The starting design is a 63-residue minibinder that lays two helices against its target, a bacterial DUF5615 domain-containing protein.

Target sequence: MSRPRFLSDHDLNEHIVTGVMRLEPSLEWQRVRDVGLSERSDAEVLAYATEHGYLVVSHDVNTMPRAAYDRMRSGEKISGLFMVKQRAPVGPVIASLLLIWSASEAEEWENQVGFLPLD

Starting design: VNLKTYKFKPTEEEIKKTAIDLALDFAEDNGTTDVDDIAFAYEIYLANQWYYLKLEFRQALAQ

Here is the predicted structure of the unmutated complex.
């Protein structure tokens, strides 16, 4: 059983990240700035996330889904991508991430792209 | 939550409509009219919408 692990780009609202980690301290969350990816392209972030088993969470609704689709259409894989609109309510997004963490395995999200919150 | 009375909120028709809307939003956001791009996005979003229902069902079973 593999617990979901999350990687956020530098644009993701920090209240989401800190809220998730405060409510579930055992949840692993990394930020691209903390793993040396701050100036990398969306494609490079997705490649890193796939290599290390991270689900990507991003506000970059215009470019990140395209990078993910391009990668998958070329025969590569993604570990999973969750999009969050800038104006998405923070509470429901946090709840969605906690549900994903508690109710699924990391491998189930291979080649998945979706929006949060889950509703 | 009783398993016999649990309802999947979105119907199959609503799931498909959501996936179509997301694929069209993708097309608008990326300036693409390529049918193959839009169809690929639709297939991905459709699978995801069904998977989201699976998660909600798992949560209902847990409590």
């Amino acid at each position: 059983m593999s617990r979901p692990r999350f990687l956020s780009d530098h644009d993701l609202n920090e209240h989401i990240v800190t809220g998730v980690m405060r409510l579930e301290p055992s949840l692993e969350w990394q930020r691209v700035r903390d793993v040396g990816l701050s100036e990398r392209s969306d494609a490079e972030v997705l490649a890193y996330a796939t290599e290390h088993g991270y689900l990507v969470v991003s506000h970059d609704v215009n470019t990140m889904p395209r990078a993910a689709y391009d990668r998958m259409r070329s025969g590569e894989k993604i570990s999973g991508l969750f999009m969050v609109k800038q104006r998405a309510p923070v509470g429901p997004v946090i709840a969605s991430l906690l549900l994903i963490w508690s109710a699924s395995e990391a491998e189930e999200w291979e080649n998945q792209v979706g929006f949060l919150p889950l509703d | 939550v009783n398993l016999k009375t649990y309802k999947f909120k979105p119907t199959e028709e609503e799931i498909k409509k959501t996936a179509i809307d997301l694929a069209l939003d993708f097309a608008e956001d990326n300036g693409t009219t390529d049918v193959d791009d839009i169809a690929f996005a639709y297939e991905i979003y459709l699978a995801n919408q069904w998977y989201y229902l699976k998660l909600e069902f798992r949560q209902a079973l847990a409590q």

The binder's first helix rests Leu22 on target Phe115, and Phe26 on target Pro65, Arg66 and Tyr69. Its second helix supplies most of the interface, running from the target's Arg73 across the strand bearing Val113 to the area around Trp109. All structures and binding changes here are a computer model's predictions, and none has been measured. Each mutant alters the working design, the best binder up to that point.

## Mutant 1

Binder Ala41 sits against target Tyr69. What follows from changing alanine 41 to lysine?

Result: The mutant is inferior by the score and is set aside. The model cannot place it with confidence, possibly because a long, charged side chain fits poorly where a methyl group met the ring.

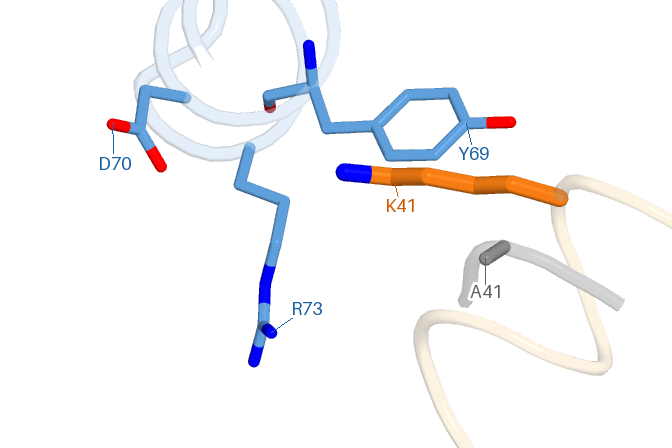
Alanine 41 to lysine, overlaid on the earlier pose near Tyr69, Asp70 and Arg73, with the old side chain gray, the new one orange and target residues blue. Only one of the repeated predictions is pictured each time, with dashes for its possible hydrogen bonds; some don't hold up in repeat predictions, and the text doesn't count them.

## Mutant 2

Binder Glu56 lies near the like-charged target Asp119, while binder Arg58 forms a salt bridge with target Glu108 and a hydrogen bond to the backbone of target Ala103. How does glutamate 56 to lysine fare together with arginine 58 to alanine?

Result: The pair is predicted to diminish binding and is dropped. No reliable pose emerges. Losing the arginine's bonds may outweigh any relief of repulsion, though the effects cannot be separated.

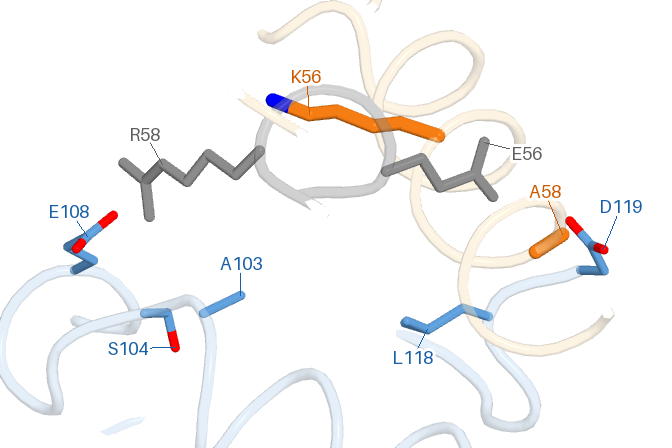
Glutamate 56 to lysine and arginine 58 to alanine, overlaid on the earlier pose near target Ala103, Glu108 and Asp119.

## Mutant 3

In the second helix, binder Tyr51 hydrogen-bonds to target Glu108 and lies against both it and Trp109. What does tyrosine 51 to glycine do?

Result: It is predicted to boost binding greatly and enters the working design. Gly51 only grazes target Trp109, but binder Ile44 and Asn48 now reach target Gln112, and Asn48 also meets target Gly114. The bulky ring may have held the helix away from this strand.

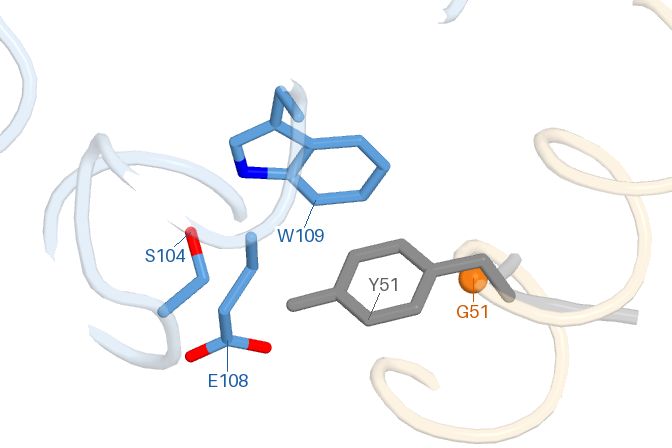
Tyrosine 51 to glycine, beside target Ser104, Glu108 and Trp109.

## Mutant 4

Binder Asp37 makes salt bridges with target Arg66 and Arg73. How does the design respond to aspartate 37 to glycine?

Result: The mutation is predicted to be highly damaging, so Asp37 stays. The binder's placement becomes uncertain. Glycine offers the arginines no countercharge and may also loosen the second helix.

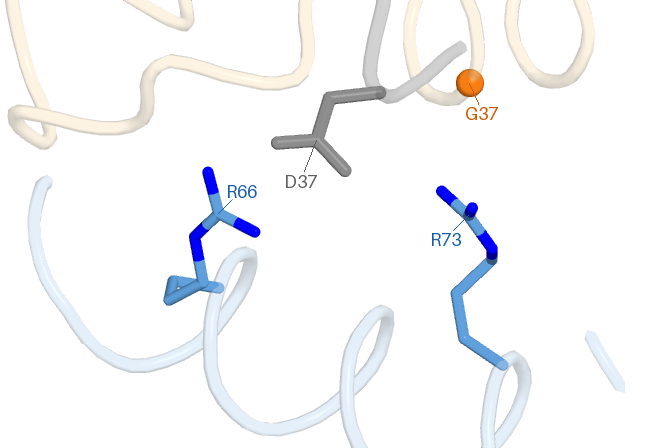
Aspartate 37 to glycine, overlaid on the earlier pose near target Arg66 and Arg73.

## Mutant 5

Late in the second helix, binder Arg58 holds target Glu108 and the Ala103 backbone. What is the effect of arginine 58 to proline?

Result: This mutant comes out far behind in the prediction and is discarded. It has no dependable pose. Proline cannot make either side-chain bond, and its lack of a backbone amide hydrogen probably disturbs the helix too.

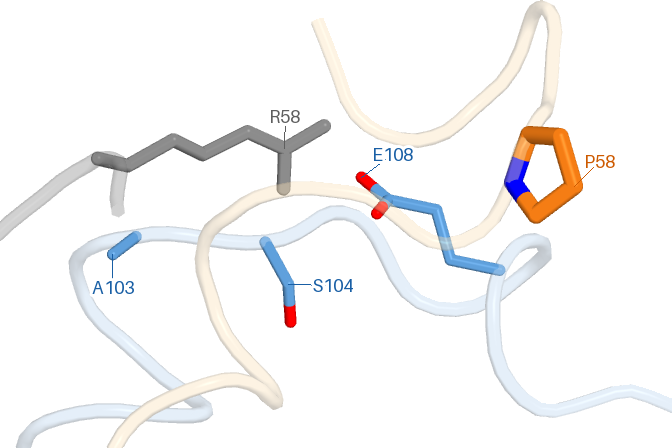
Arginine 58 to proline, overlaid on the earlier pose near target Ala103, Ser104 and Glu108.

## Mutant 6

Binder Asn30 brushes target Asn62 and Arg66. Binder Tyr52 nestles among target Phe82, Trp109, Phe115 and Leu118, hydrogen-bonding to the Phe115 backbone. What comes of asparagine 30 to aspartate with tyrosine 52 to phenylalanine?

Result: The combination is far inferior by the score and is not kept. The model settles on no clear arrangement. Loss of the tyrosine hydroxyl is a plausible cause, but the new charge could also contribute.

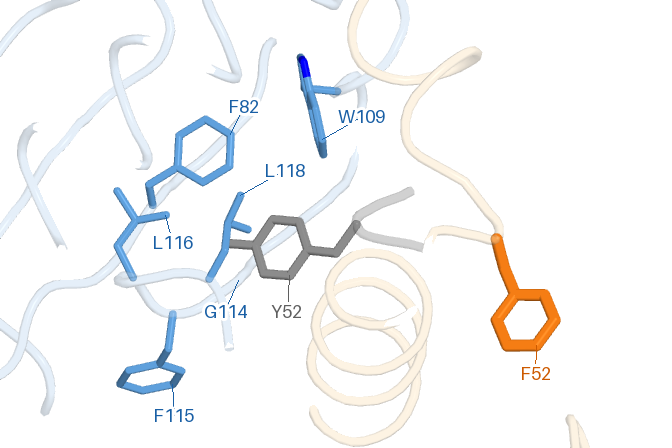
Tyrosine 52 to phenylalanine, overlaid on the earlier pose near target Phe82, Trp109 and Phe115.

## Mutant 7

Binder Ala47, in the second helix, scarcely reaches target Gln112. How does alanine 47 to lysine compare?

Result: The mutation is predicted to be advantageous and joins Gly51 in the working design. Lys47 lies along target Gln112 and hydrogen-bonds to the backbone of target Glu110. Its length seems to span a gap that alanine leaves open.

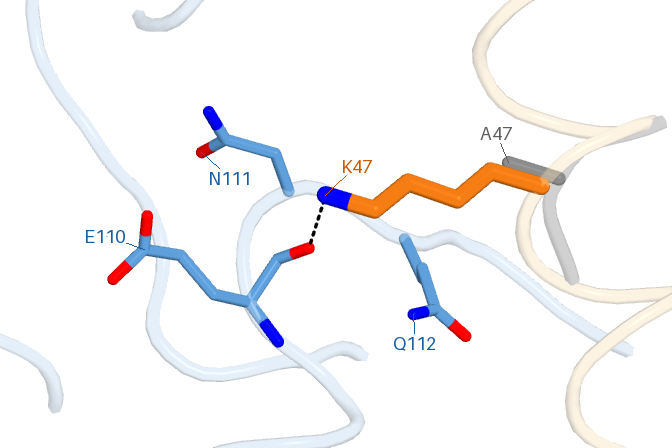
Alanine 47 to lysine, beside target Glu110, Asn111 and Gln112.

## Mutant 8

Binder Arg58 still links target Glu108 and the Ala103 backbone. What happens with arginine 58 to methionine?

Result: The change is predicted to be strongly deleterious, and arginine remains. No trustworthy pose is found. Methionine is long and flexible but uncharged and unable to donate a side-chain hydrogen bond, suggesting that reach alone is insufficient.

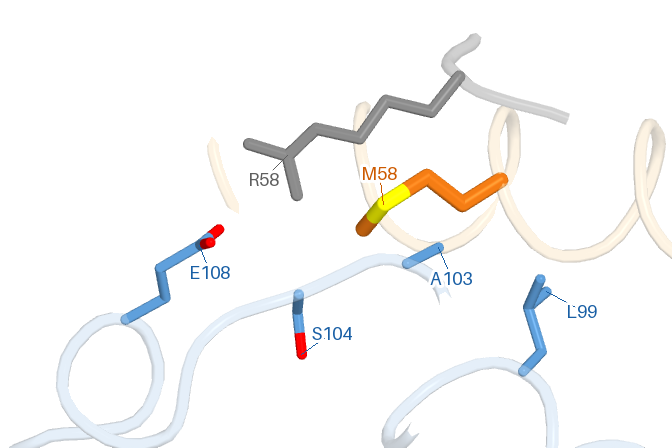
Arginine 58 to methionine, overlaid on the earlier pose near target Leu99, Ala103 and Glu108.

## Mutant 9

Midway along the second helix, binder Tyr45 leans on target Val113. Where does tyrosine 45 to lysine leave the design?

Result: It falls far behind in the prediction, so Tyr45 is retained. The mutant's position on the target is unresolved. An aromatic ring probably covers the nonpolar valine better than a charged chain can.

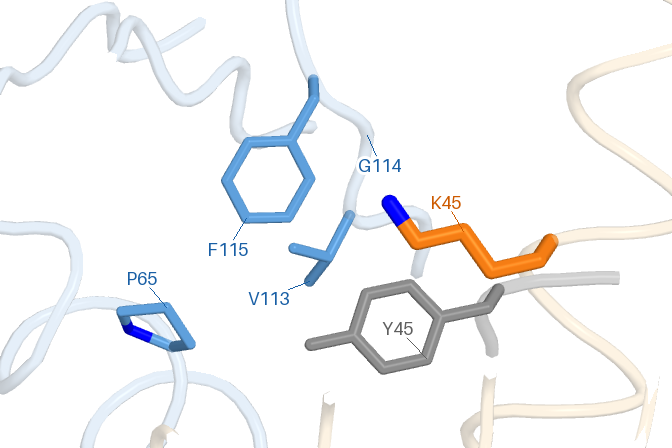
Tyrosine 45 to lysine, overlaid on the earlier pose near target Pro65, Val113 and Phe115.

## Mutant 10

Binder Asp36 has only glancing contact with target Arg73. What does aspartate 36 to tyrosine bring?

Result: The mutation is predicted to be neutral and is not adopted. Tyr36 merely skims target Tyr69 and Arg73, so this part of the second helix appears too peripheral for either side chain to matter much.

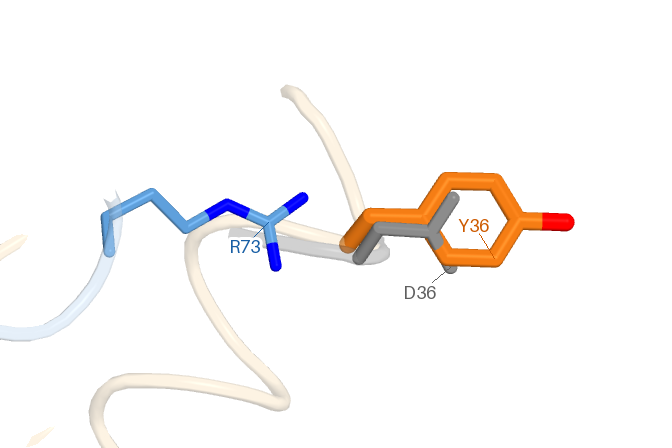
Aspartate 36 to tyrosine, beside target Arg73.

## Mutant 11

Binder Tyr52 fits against target Phe82, Trp109 and Leu118 and bonds to the target's Phe115 backbone. How does tyrosine 52 to tryptophan fare?

Result: It is predicted to diminish binding sharply and is rejected. Its contacts cannot be assigned reliably. The larger ring may be unable to reproduce tyrosine's combination of fit and hydrogen bonding.

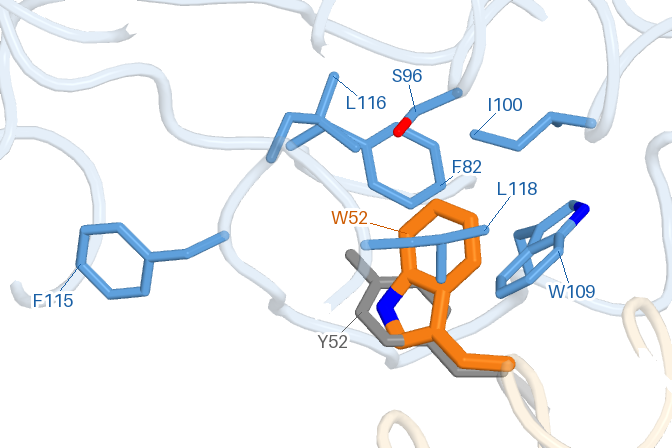
Tyrosine 52 to tryptophan, among target Phe82, Trp109, Phe115 and Leu118.

## Mutant 12

Binder Leu55 touches target Leu99, Ile100, Ala103, Ser104 and Trp109. What follows from leucine 55 to methionine?

Result: By the score the mutant is greatly inferior, and leucine stays. Met55 keeps those neighbors and adds target Leu118. Elsewhere, binder Ile44 gains contact with target Tyr69, binder Asp37 loses its hydrogen bond and packing there, and binder Asn30 no longer rests on target Arg66. The longer side chain may shift the binder, though the contacts do not clearly explain so large a drop.

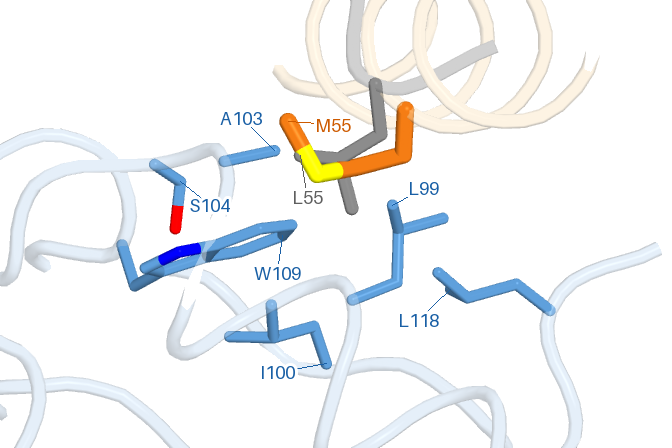
Leucine 55 to methionine, among target Leu99, Ile100, Trp109 and Leu118.

## Mutant 13

Binder Phe26 lies on target Arg66 and Tyr69, while binder Tyr52 bonds to the target's Phe115 backbone beside Phe82 and Trp109. What is the effect of phenylalanine 26 to isoleucine plus tyrosine 52 to phenylalanine?

Result: Together they are predicted to be severely damaging, and neither is kept. The modelled complex is unreliable. As in mutant 6, the missing hydroxyl is a suspect, but removing the first helix's ring could matter as much.

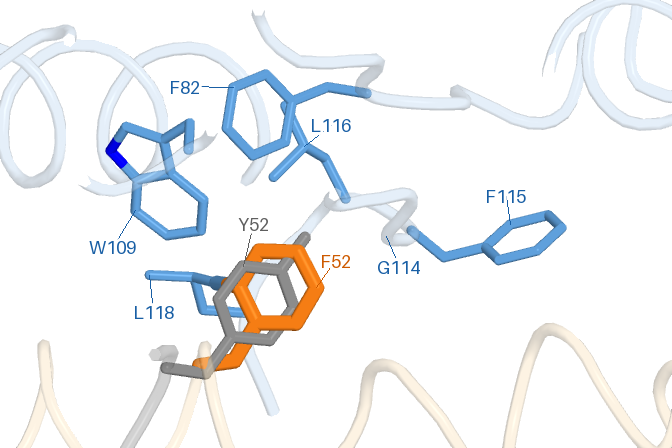
Tyrosine 52 to phenylalanine, among target Phe82, Trp109 and Phe115.

## Mutant 14

Binder Tyr52 contacts target Phe82, Trp109, Leu118 and the Phe115 backbone. What happens with tyrosine 52 to alanine?

Result: The mutant comes out far behind in the prediction and is dropped. Ala52 touches only target Leu118. The lost aromatic packing and backbone hydrogen bond likely account for the decline.

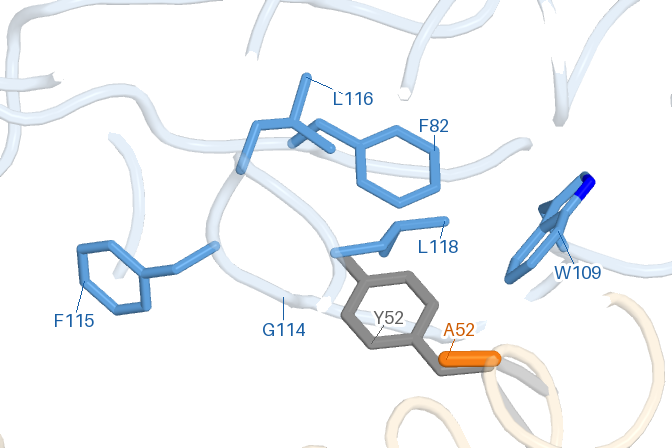
Tyrosine 52 to alanine, among target Phe82, Trp109, Phe115 and Leu118.

## Mutant 15

Binder Arg58 pairs with target Glu108 and bonds to the target's Ala103 backbone. How does arginine 58 to leucine compare?

Result: Leucine is predicted to be very deleterious, leaving the working design unchanged. No convincing pose results. Leucine suits helices well, so the missing polar bonds are a likelier cause than a disturbed fold.

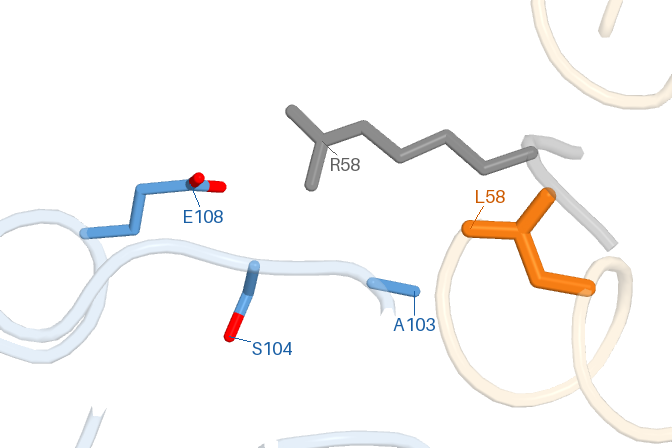
Arginine 58 to leucine, overlaid on the earlier pose near target Ala103, Ser104 and Glu108.

## Mutant 16

Given the same bonds from binder Arg58 to target Glu108 and Ala103, what does arginine 58 to lysine do?

Result: The swap is predicted to be tolerated, with no clear gain, so arginine stays. Lys58 preserves both the salt bridge and the backbone hydrogen bond. The position appears to need a positively charged donor, which either residue supplies.

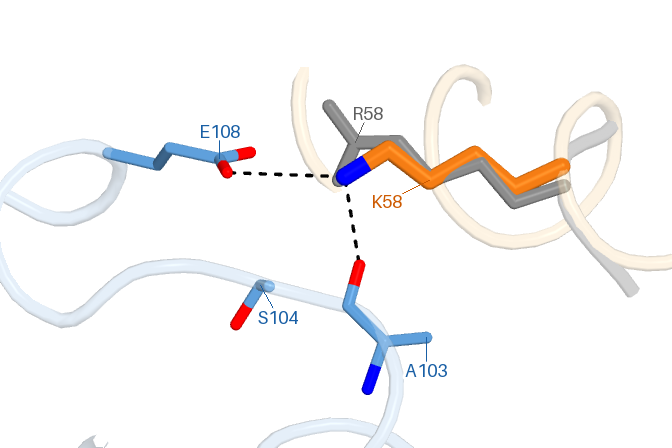
Arginine 58 to lysine, beside target Ala103, Ser104 and Glu108.

## Mutant 17

Neither Thr32, in the loop between the binder's helices, nor Phe57, in its second helix, touches the target consistently. What comes of threonine 32 to isoleucine with phenylalanine 57 to isoleucine?

Result: This mutant is superior by the score, and both mutations carry forward. Ile32 settles against target Tyr69, while Ile57 makes no lasting contact. Binder Asp37 gives up a hydrogen bond and packing with that tyrosine. The new nonpolar contact may explain the gain, but neither mutation is tested alone.

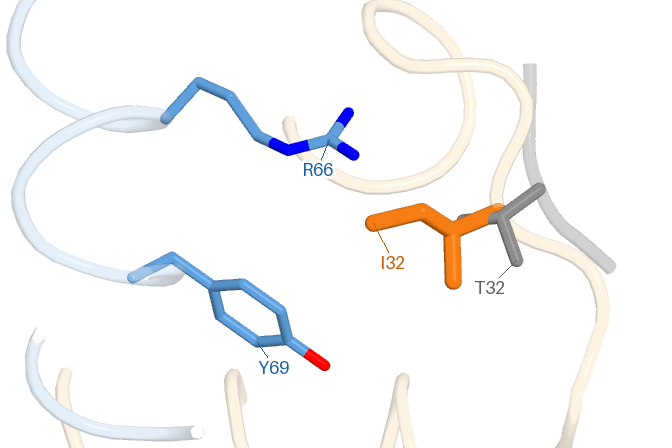
Threonine 32 to isoleucine, beside target Arg66 and Tyr69.

## Mutant 18

Binder Pro10, in the loop before the first helix, has no stable partner on the target. How does the design respond to proline 10 to tyrosine?

Result: The mutation is predicted to be beneficial and is kept. Binder Tyr10 and Lys9 both now lie against target Asp119 and hydrogen-bond to its backbone, and binder Arg58 gains packing with target Ala103. Replacing rigid proline may let the loop engage the end of the target chain.

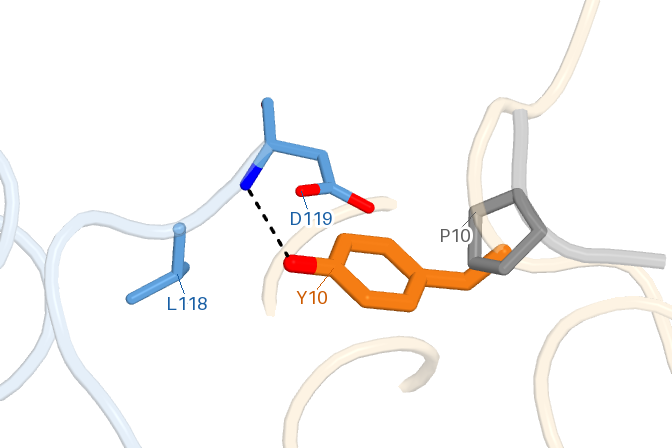
Proline 10 to tyrosine, beside target Leu118 and Asp119.

## Mutant 19

Binder Thr5, in the opening loop, makes no regular contact with the target. What is the effect of threonine 5 to asparagine?

Result: The mutant comes out about level in the prediction and is not adopted. Asn5 finds no consistent partner either, which probably explains why little changes.

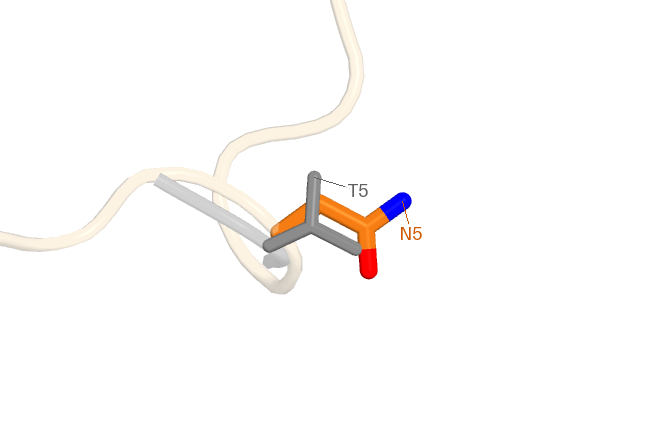
Threonine 5 to asparagine, with no target residue near enough to draw.

## The final design

The best design overall is mutant 18, which is far superior to the start by the score and has a confidently predicted interface. It carries proline 10 to tyrosine, threonine 32 to isoleucine, alanine 47 to lysine, tyrosine 51 to glycine and phenylalanine 57 to isoleucine.

Final sequence: VNLKTYKFKYTEEEIKKTAIDLALDFAEDNGITDVDDIAFAYEIYLKNQWGYLKLEIRQALAQ

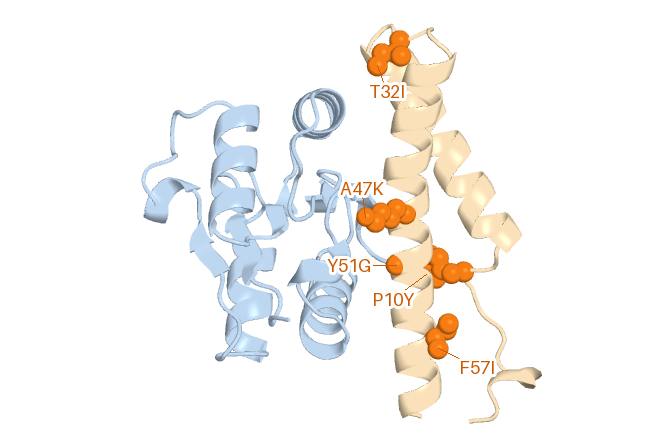
The whole final complex, with the target pale blue, the binder pale orange and side chains that differ from the start as orange spheres.

## What this target wants

The predictions favor a binder helix with a largely nonpolar face and complementary charges at either end. At one end, acidic Asp37 faces target Arg73. At the other, arginine or lysine at position 58 engages target Glu108 and the Ala103 backbone. Between them, binder Tyr45 covers target Val113, binder Leu55 fits beside target Leu99 and Ile100, and binder Tyr52 combines aromatic packing with a hydrogen bond to the target's Phe115 backbone. Binder Leu22, Phe26, Phe40, Ile44 and Asn48 also line the interface, though none is tested alone.

The predicted gains come with glycine in place of bulky tyrosine at binder position 51, a lysine at 47 that reaches the target's backbone, and a tyrosine at 10 that meets target Asp119. Isoleucines at 32 and 57 are favored as a pair, with only the former steadily touching the target.

The predictions argue against lysine at binder positions 41 and 45, glycine at 37, methionine at 55 and uncharged residues at 58. They also disfavor every replacement tried for Tyr52, although phenylalanine appears there only alongside other mutations.